The target is a pterin-binding domain-containing protein: MVTKALFVRLEAKPGKEQEVEDFLMGGLPLVEQEPATIAWFGLKIAPSVYGIFDAFPDDAGRKAHLSGKVAEALMAKAPELFAHSPEIMNIDVLAAKLPS

The starting binder is a nanobody, numbered sequentially along its chain: QVQLQESGGGLVQAGGSLRLSCAASGSGSDIYFTGWYRQAPGKEREQVAGIFWNGVEIYADSVKGRFTISRDNDTVYLQMNSLKPEDTAVYYCAAILIEGGGYITFQFYWGQGTQVTVSS

A model of the two together, with the target as the first chain:
Amino acid sequence: MVTKALFVRLEAKPGKEQEVEDFLMGGLPLVEQEPATIAWFGLKIAPSVYGIFDAFPDDAGRKAHLSGKVAEALMAKAPELFAHSPEIMNIDVLAAKLPS
Amino acid sequence: QVQLQESGGGLVQAGGSLRLSCAASGSGSDIYFTGWYRQAPGKEREQVAGIFWNGVEIYADSVKGRFTISRDNDTVYLQMNSLKPEDTAVYYCAAILIEGGGYITFQFYWGQGTQVTVSS
């Protein structure tokens, strides 16, 4: 089950929206290699506002994700793509329903 | 809040070495990530190397095997060996802090840059 999550808010610079969407779609094959990332969502929230939501069994899984290939790609792309510094929230999961 | 001061840039012949330093001060928060980025004239800024809070190191493909990142307390170093003319750029240190509580507020704090020039 999941007990920890992250939400990352990403706001695209004007004209970079497609590149942010490509970045998010490119995150899926990277995260597929992370056994402790139980759920992962690349999100479009509003016309220039995006996000990542993901969930982990514990803090160790979350920490591994925070220094993994998706994090590496985010650190590389953030100066080019995002209007503001990414906002990352550490979340305790109080309740969850996942596929069996 | 953090302030970053780069040093160690300069002029060097191809094949030479330089060591860049990035000293952090003024922060009441832990550092999540420190990275080196570079920008050559007419090019976009690109990531060179970085180190996460847990010691995980990352490198751009173009510098793997030649550059080594390391950290000692509040100072992050970039050892640059086997330098090539294409490594010529302004090198910037950048850091992201961890705030307390249930948040990480990612704020990229940038240094002012240090020039590295590699002559052929």

Every structure and every effect on binding described here comes from computation, not from experiment.

## Step 1: I104Y+T105R

Could I104Y+T105R cost the binder some of its grip on the target? No, the predicted grip stays about the same, and the starting design remains the parent, the design on which swaps are made. In CDR3, Y104 keeps isoleucine's backbone hydrogen bond and packing with target I88 and also reaches target N90. R105, replacing a threonine with no steady contact, only grazes the target.

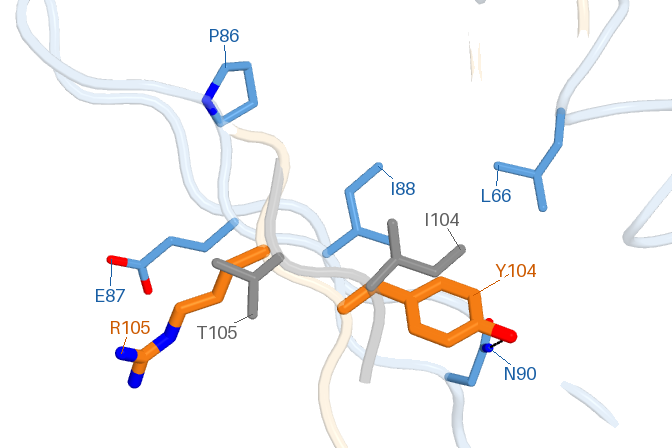
I104Y+T105R near target E87, I88 and N90, with old side chains gray, new ones orange and target residues blue. The close-ups each come from a single predicted structure, whose polar contacts are dashed; the text follows the consensus of the predictions, so the two can differ.

## Step 2: V56K+I58N

Does the V56K+I58N variant lose affinity? No, it gains predicted affinity and becomes the parent. In CDR2, K56 lies against target S67 as valine did and adds a hydrogen bond to its backbone. N58 takes over isoleucine's contact with target E72, which binder F52 now touches too. Polar side chains may suit this serine and glutamate better, though neither swap is tested alone.

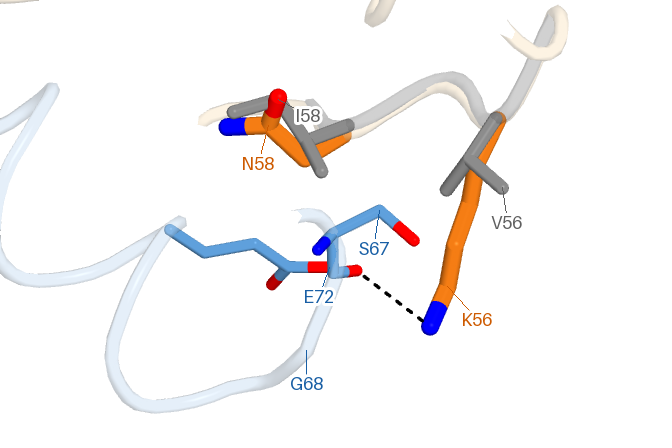
V56K+I58N beside target S67, G68 and E72.

## Step 3: F52R+F106Y

How does predicted affinity change with F52R+F106Y? It falls sharply. In CDR2, R52 hydrogen-bonds to the backbone of target L66 and G68 but gives up phenylalanine's packing on A71 and M75. In CDR3, Y106 shifts from target L74, M75 and P86 toward L66 and N90, and binder F108 loses its packing. Both swaps bring polar groups to a greasy surface, a likely cost.

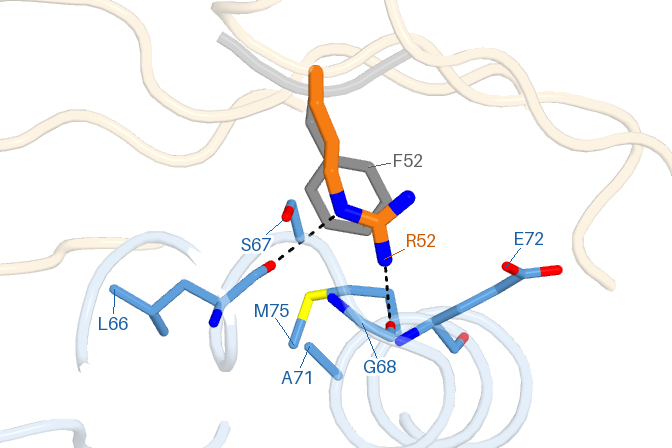
F52R near target L66, S67, A71 and M75.

## Step 4: N54D+Q107D

Does N54D+Q107D make the binder bind better? No, it is predicted to bind worse. D54 in CDR2 keeps asparagine's hydrogen bond to target S67, and D107 in CDR3 forms one to target S85, which glutamine only brushed. Those contacts do not explain the drop, but the binder's framework residues Y37 and Q47 also lose their hold on target M75, A76 and P79.

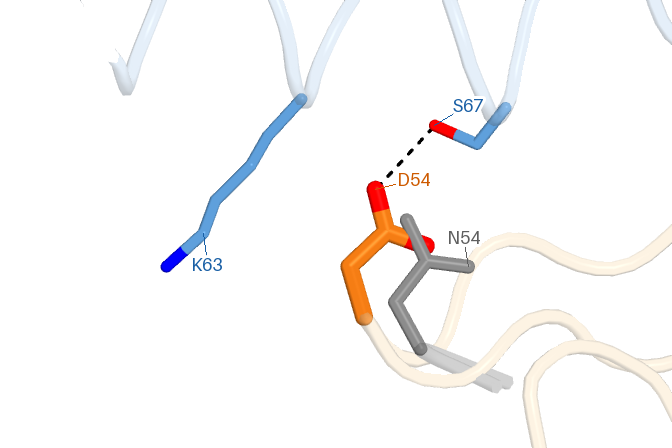
N54D beside target K63 and S67.

## Step 5: Q107N+F108L

Might Q107N+F108L loosen the binder's grip? Yes, the modelled grip loosens greatly. N107, like glutamine, hardly meets the target. L108 in CDR3 keeps the backbone hydrogen bond to target S85 but loses the ring's packing on A78 and P79. Leucine is hydrophobic too, so the likelier problem is reach or shape.

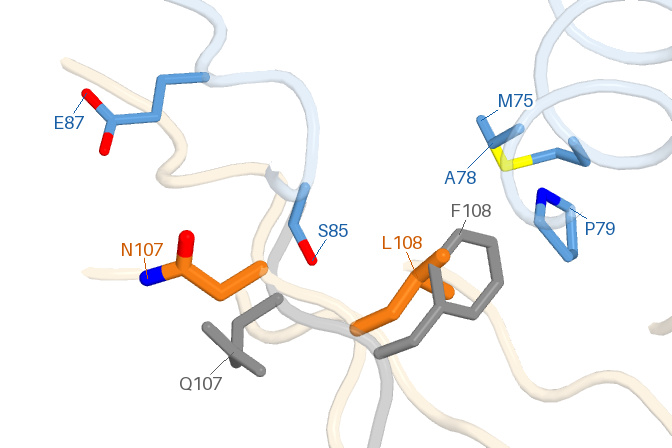
Q107N+F108L near target A78, P79 and S85.

## Step 6: F33M+F106V

Does the F33M+F106V variant lose affinity? Yes, predicted affinity is lost. M33 in CDR1 still rests on target M75. V106 holds target P86 and I88 but no longer reaches L74 or M75, and binder F52 also slips off M75. Thinner packing around this methionine may contribute.

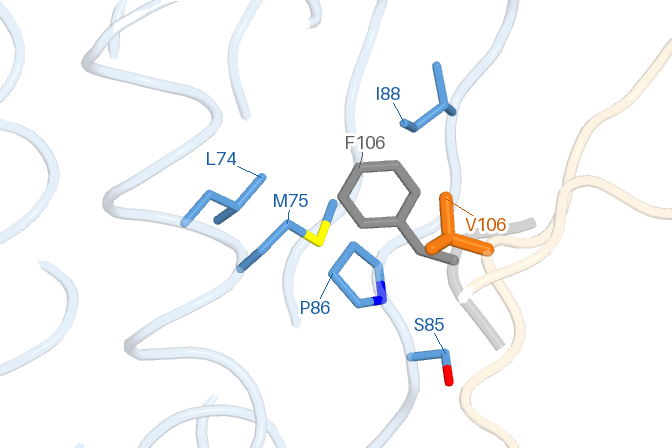
F106V near target L74, M75, P86 and I88.

## Step 7: I104Y+F106M

What happens to predicted affinity with I104Y+F106M? It rises, and this variant becomes the parent. Y104 keeps the backbone bond to target I88, adds packing on I88 and N90, and hydrogen-bonds to N90. M106 bonds through its backbone to target S85 and P86 and packs on I88. It gives up L74 and M75, so losing those contacts cannot by itself explain step 6. The pair may fit better along the target's strand.

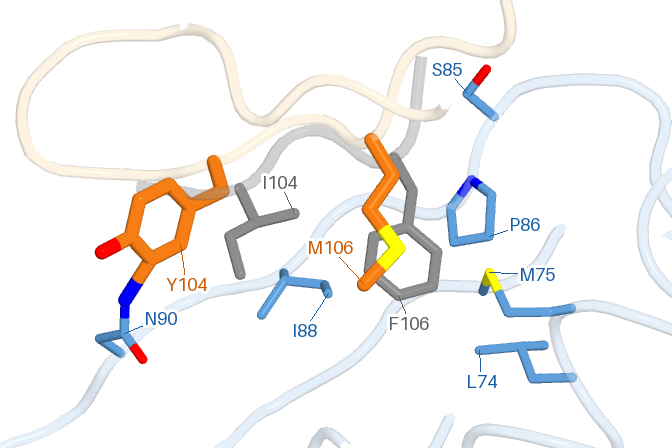
I104Y+F106M along target P86, I88 and N90.

## Step 8: Y32V+Y104Q

Does Y32V+Y104Q improve binding? No, predicted binding is far worse. In CDR1, Y32 hydrogen-bonded to the backbone of target L66 and packed on L66 and M75, while the short valine makes no steady contact. Q104 still bonds to target N90 but loses both backbone pairing and packing with I88. A new salt bridge from binder K56 to target E72 does not compensate.

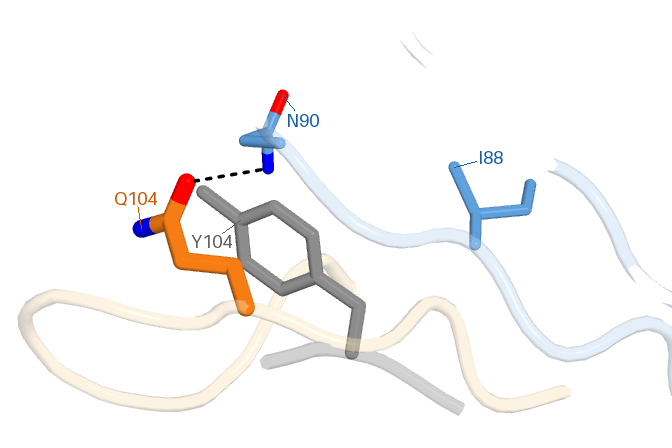
Y104Q beside target I88 and N90.

## Step 9: Y104I+Q107N

Could Y104I+Q107N weaken the binder's hold? No, the computed hold is much as before, and the parent stays. I104 keeps its contacts with target I88 and loses N90, which the backbone of binder G102 picks up. N107 skims target S85 as glutamine did. This suggests that tyrosine is not essential at 104, and that F108L was the costlier swap in step 5.

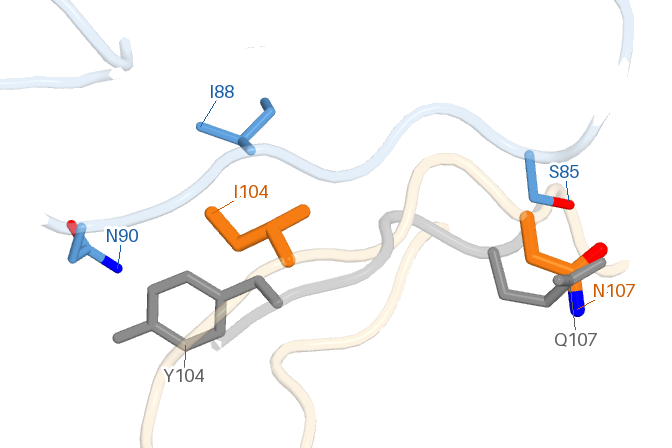
Y104I+Q107N near target S85, I88 and N90.

## Step 10: Y32W+E57N

Does the Y32W+E57N variant give up affinity? Yes, it is predicted to lose a great deal. W32 keeps the hydrogen bond and packing with target L66 but loses M75. Position 57 in CDR2 only grazes target E72 before and after. The bulkier ring may fit poorly, although these small contact changes hardly account for so large a fall.

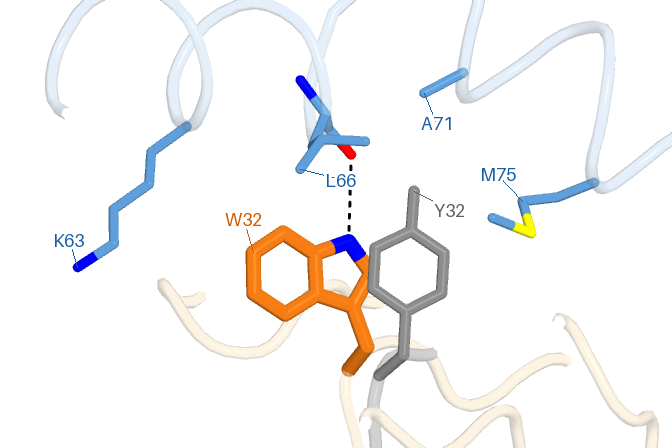
Y32W near target L66, A71 and M75.

## Step 11: T105N+Q107N

Which way does predicted affinity move with T105N+Q107N? It falls. T105 lightly touched target S85, P86 and E87, and N105 brushes only P86. N107 gains a hydrogen bond and packing with target S85, so the contacts offer no clear cause. Threonine favors an extended backbone more than asparagine does, which might matter beside a target strand.

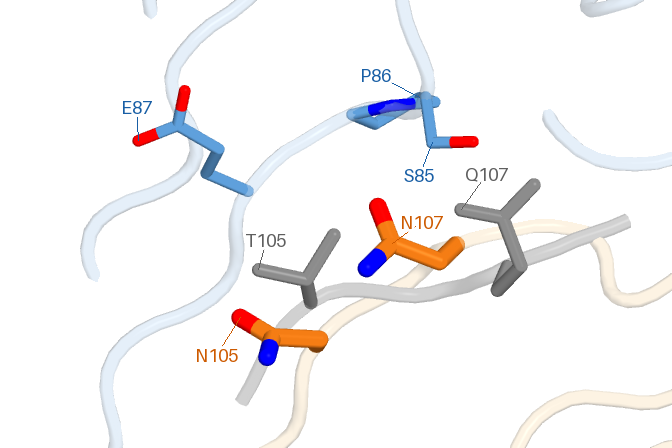
T105N+Q107N beside target S85, P86 and E87.

## Step 12: Y32L+Y104F

Is binding better with Y32L+Y104F? No, it is predicted to be much worse. L32 keeps target M75 but loses the hydrogen bond and packing with L66, and binder W53 comes away from L66 and S67. F104 retains the backbone pairing with target I88 but loses packing there and, lacking a hydroxyl, the bond to N90. Since step 9 tolerates losing that bond, suspicion falls mainly on Y32L.

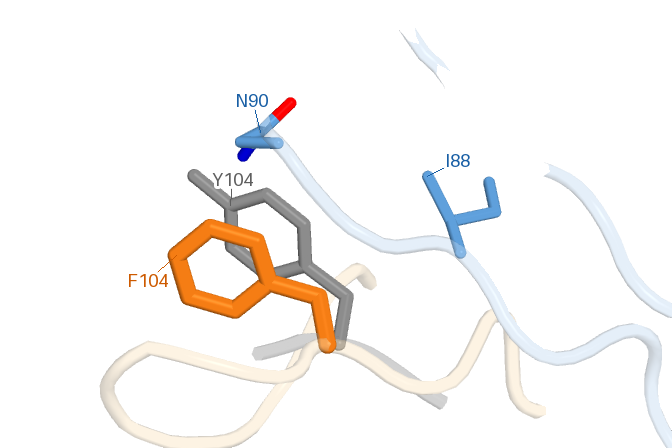
Y104F beside target I88 and N90.

## Step 13: W53D+N54V

Could W53D+N54V cost the binder some grip? Yes, the predicted grip loosens. In CDR2, W53 covered target K63, L66 and S67, whereas the small, charged D53 finds no steady partner. V54 cannot make asparagine's side-chain hydrogen bond to target S67. Either loss could weaken the hold on this helix.

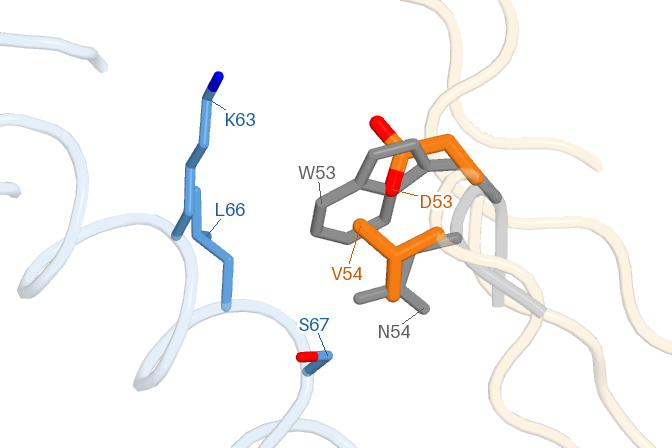
W53D+N54V near target K63, L66 and S67.

## Step 14: F52A+Y104D

Does the F52A+Y104D variant lose affinity? Yes, predicted affinity drops steeply. F52 covered target S67, A71, E72 and M75, and Y104 held I88 and N90. The variant cannot be placed reliably on the target, so its contacts are unknown. Removing large rings from two separate patches plausibly leaves too little to anchor it.

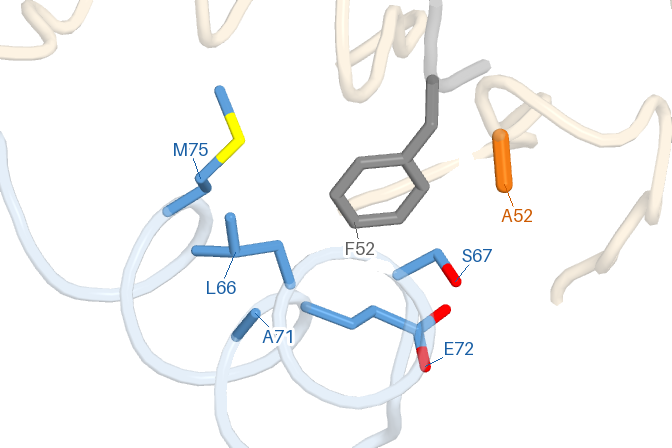
F52A near target S67, A71, E72 and M75.

## Step 15: K56V+F108H

How does predicted affinity respond to K56V+F108H? It falls a long way. V56 still touches target S67 but loses the hydrogen bond to its backbone. H108 loses phenylalanine's packing on target A78 and P79 and its backbone bond to S85. Together with step 5, this suggests that the patch needs a ring that is both large and nonpolar.

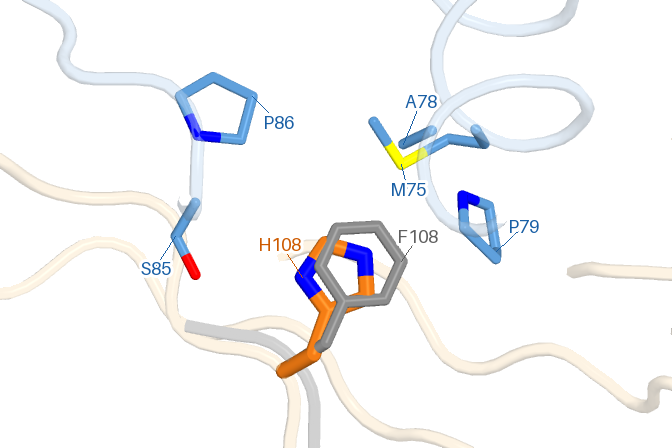
F108H near target A78, P79 and S85.

## Step 16: W53F+M106L

Does W53F+M106L make the binder bind better? No, predicted binding stays about the same, and the parent is kept. F53 still covers target K63 and L66, losing only S67, so a smaller ring seems adequate. L106 trades methionine's backbone bond to target S85 for packing on P86 and keeps I88.

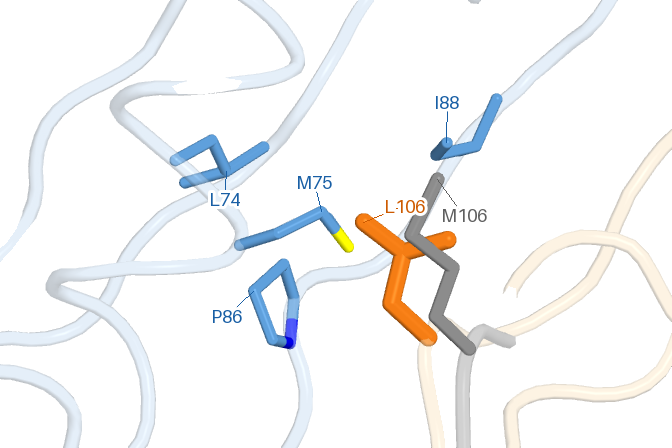
M106L near target P86 and I88.

## Step 17: I96P+Y104L

Might I96P+Y104L loosen the binder's hold? Yes, the modelled hold weakens. In CDR3, I96 packed on target M75, which proline scarcely reaches, and proline may also distort the backbone. L104 keeps target I88 and loses N90, much as isoleucine does harmlessly in step 9, making I96P the likelier cause.

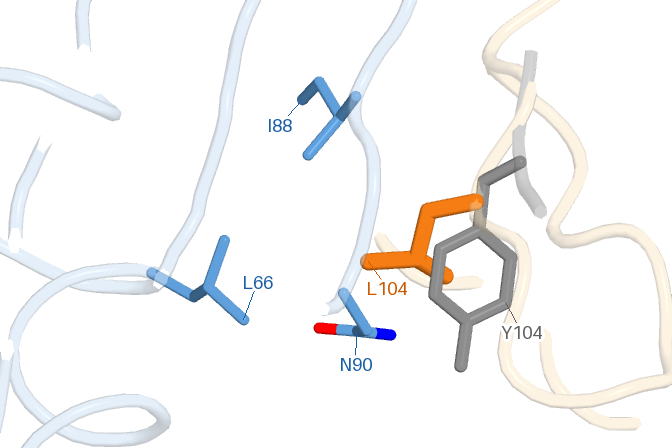
Y104L near target I88 and N90.

## Step 18: M106L+Q107D

Does the M106L+Q107D variant lose affinity? No, it gains predicted affinity and replaces the parent. L106 again adds packing on target P86, and D107 hydrogen-bonds to S85, which glutamine only skimmed. Binder G101 and G102 gain backbone bonds to target N90, and binder Y103 bonds to E87. Each swap appeared earlier with another partner and brought no gain, so the benefit seems to depend on context.

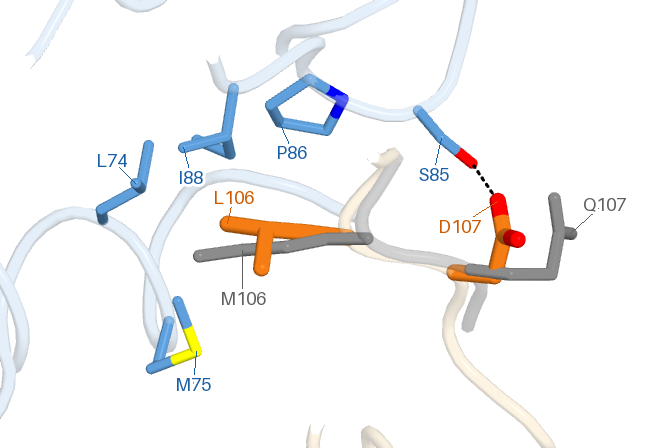
M106L+Q107D beside target S85, P86 and I88.

## What this target wants

The best design carries V56K+I58N+I104Y+F106L+Q107D. It has a confidently modelled interface and is predicted to bind far better than the start: QVQLQESGGGLVQAGGSLRLSCAASGSGSDIYFTGWYRQAPGKEREQVAGIFWNGKENYADSVKGRFTISRDNDTVYLQMNSLKPEDTAVYYCAAILIEGGGYYTLDFYWGQGTQVTVSS

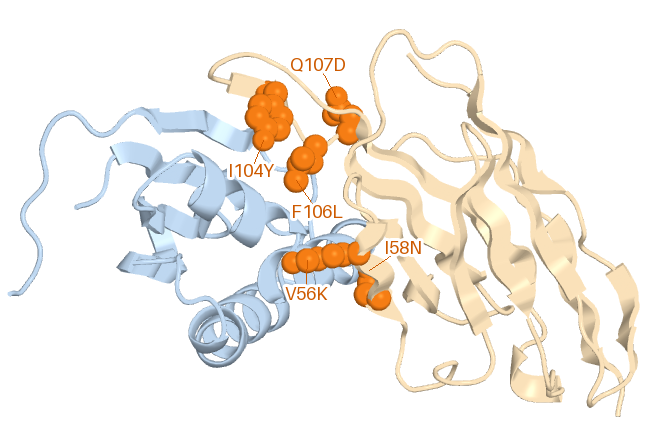
The final complex, with the target pale blue, the binder pale orange and side chains that differ from the start as orange spheres.

Because the swaps come in pairs, preferences at single positions are inferences. On the target's helical face, the predictions favor aromatic cover: binder Y32 on L66 and M75, F52 across S67 to M75, tryptophan or phenylalanine at 53 on K63 and L66, and F108 on A78 and P79. Binder F33 and I96 add hydrophobic packing on target M75. Polar residues suit the rim at binder positions 54, 56 and 58, though K56 has no steady contact in the final model.

Along target S85 to N90, the predictions favor a CDR3 that pairs backbone to backbone. They support tyrosine or isoleucine at binder position 104, threonine at 105 and leucine or methionine at 106, with aspartate at 107 doing well beside L106.

They argue against replacing binder Y32, F52 or F108, even with related side chains at 32 and 108, and against glutamine or aspartate at 104, aspartate at 53 or proline at 96. A new hydrogen bond or salt bridge does not rescue the designs that lose this aromatic packing.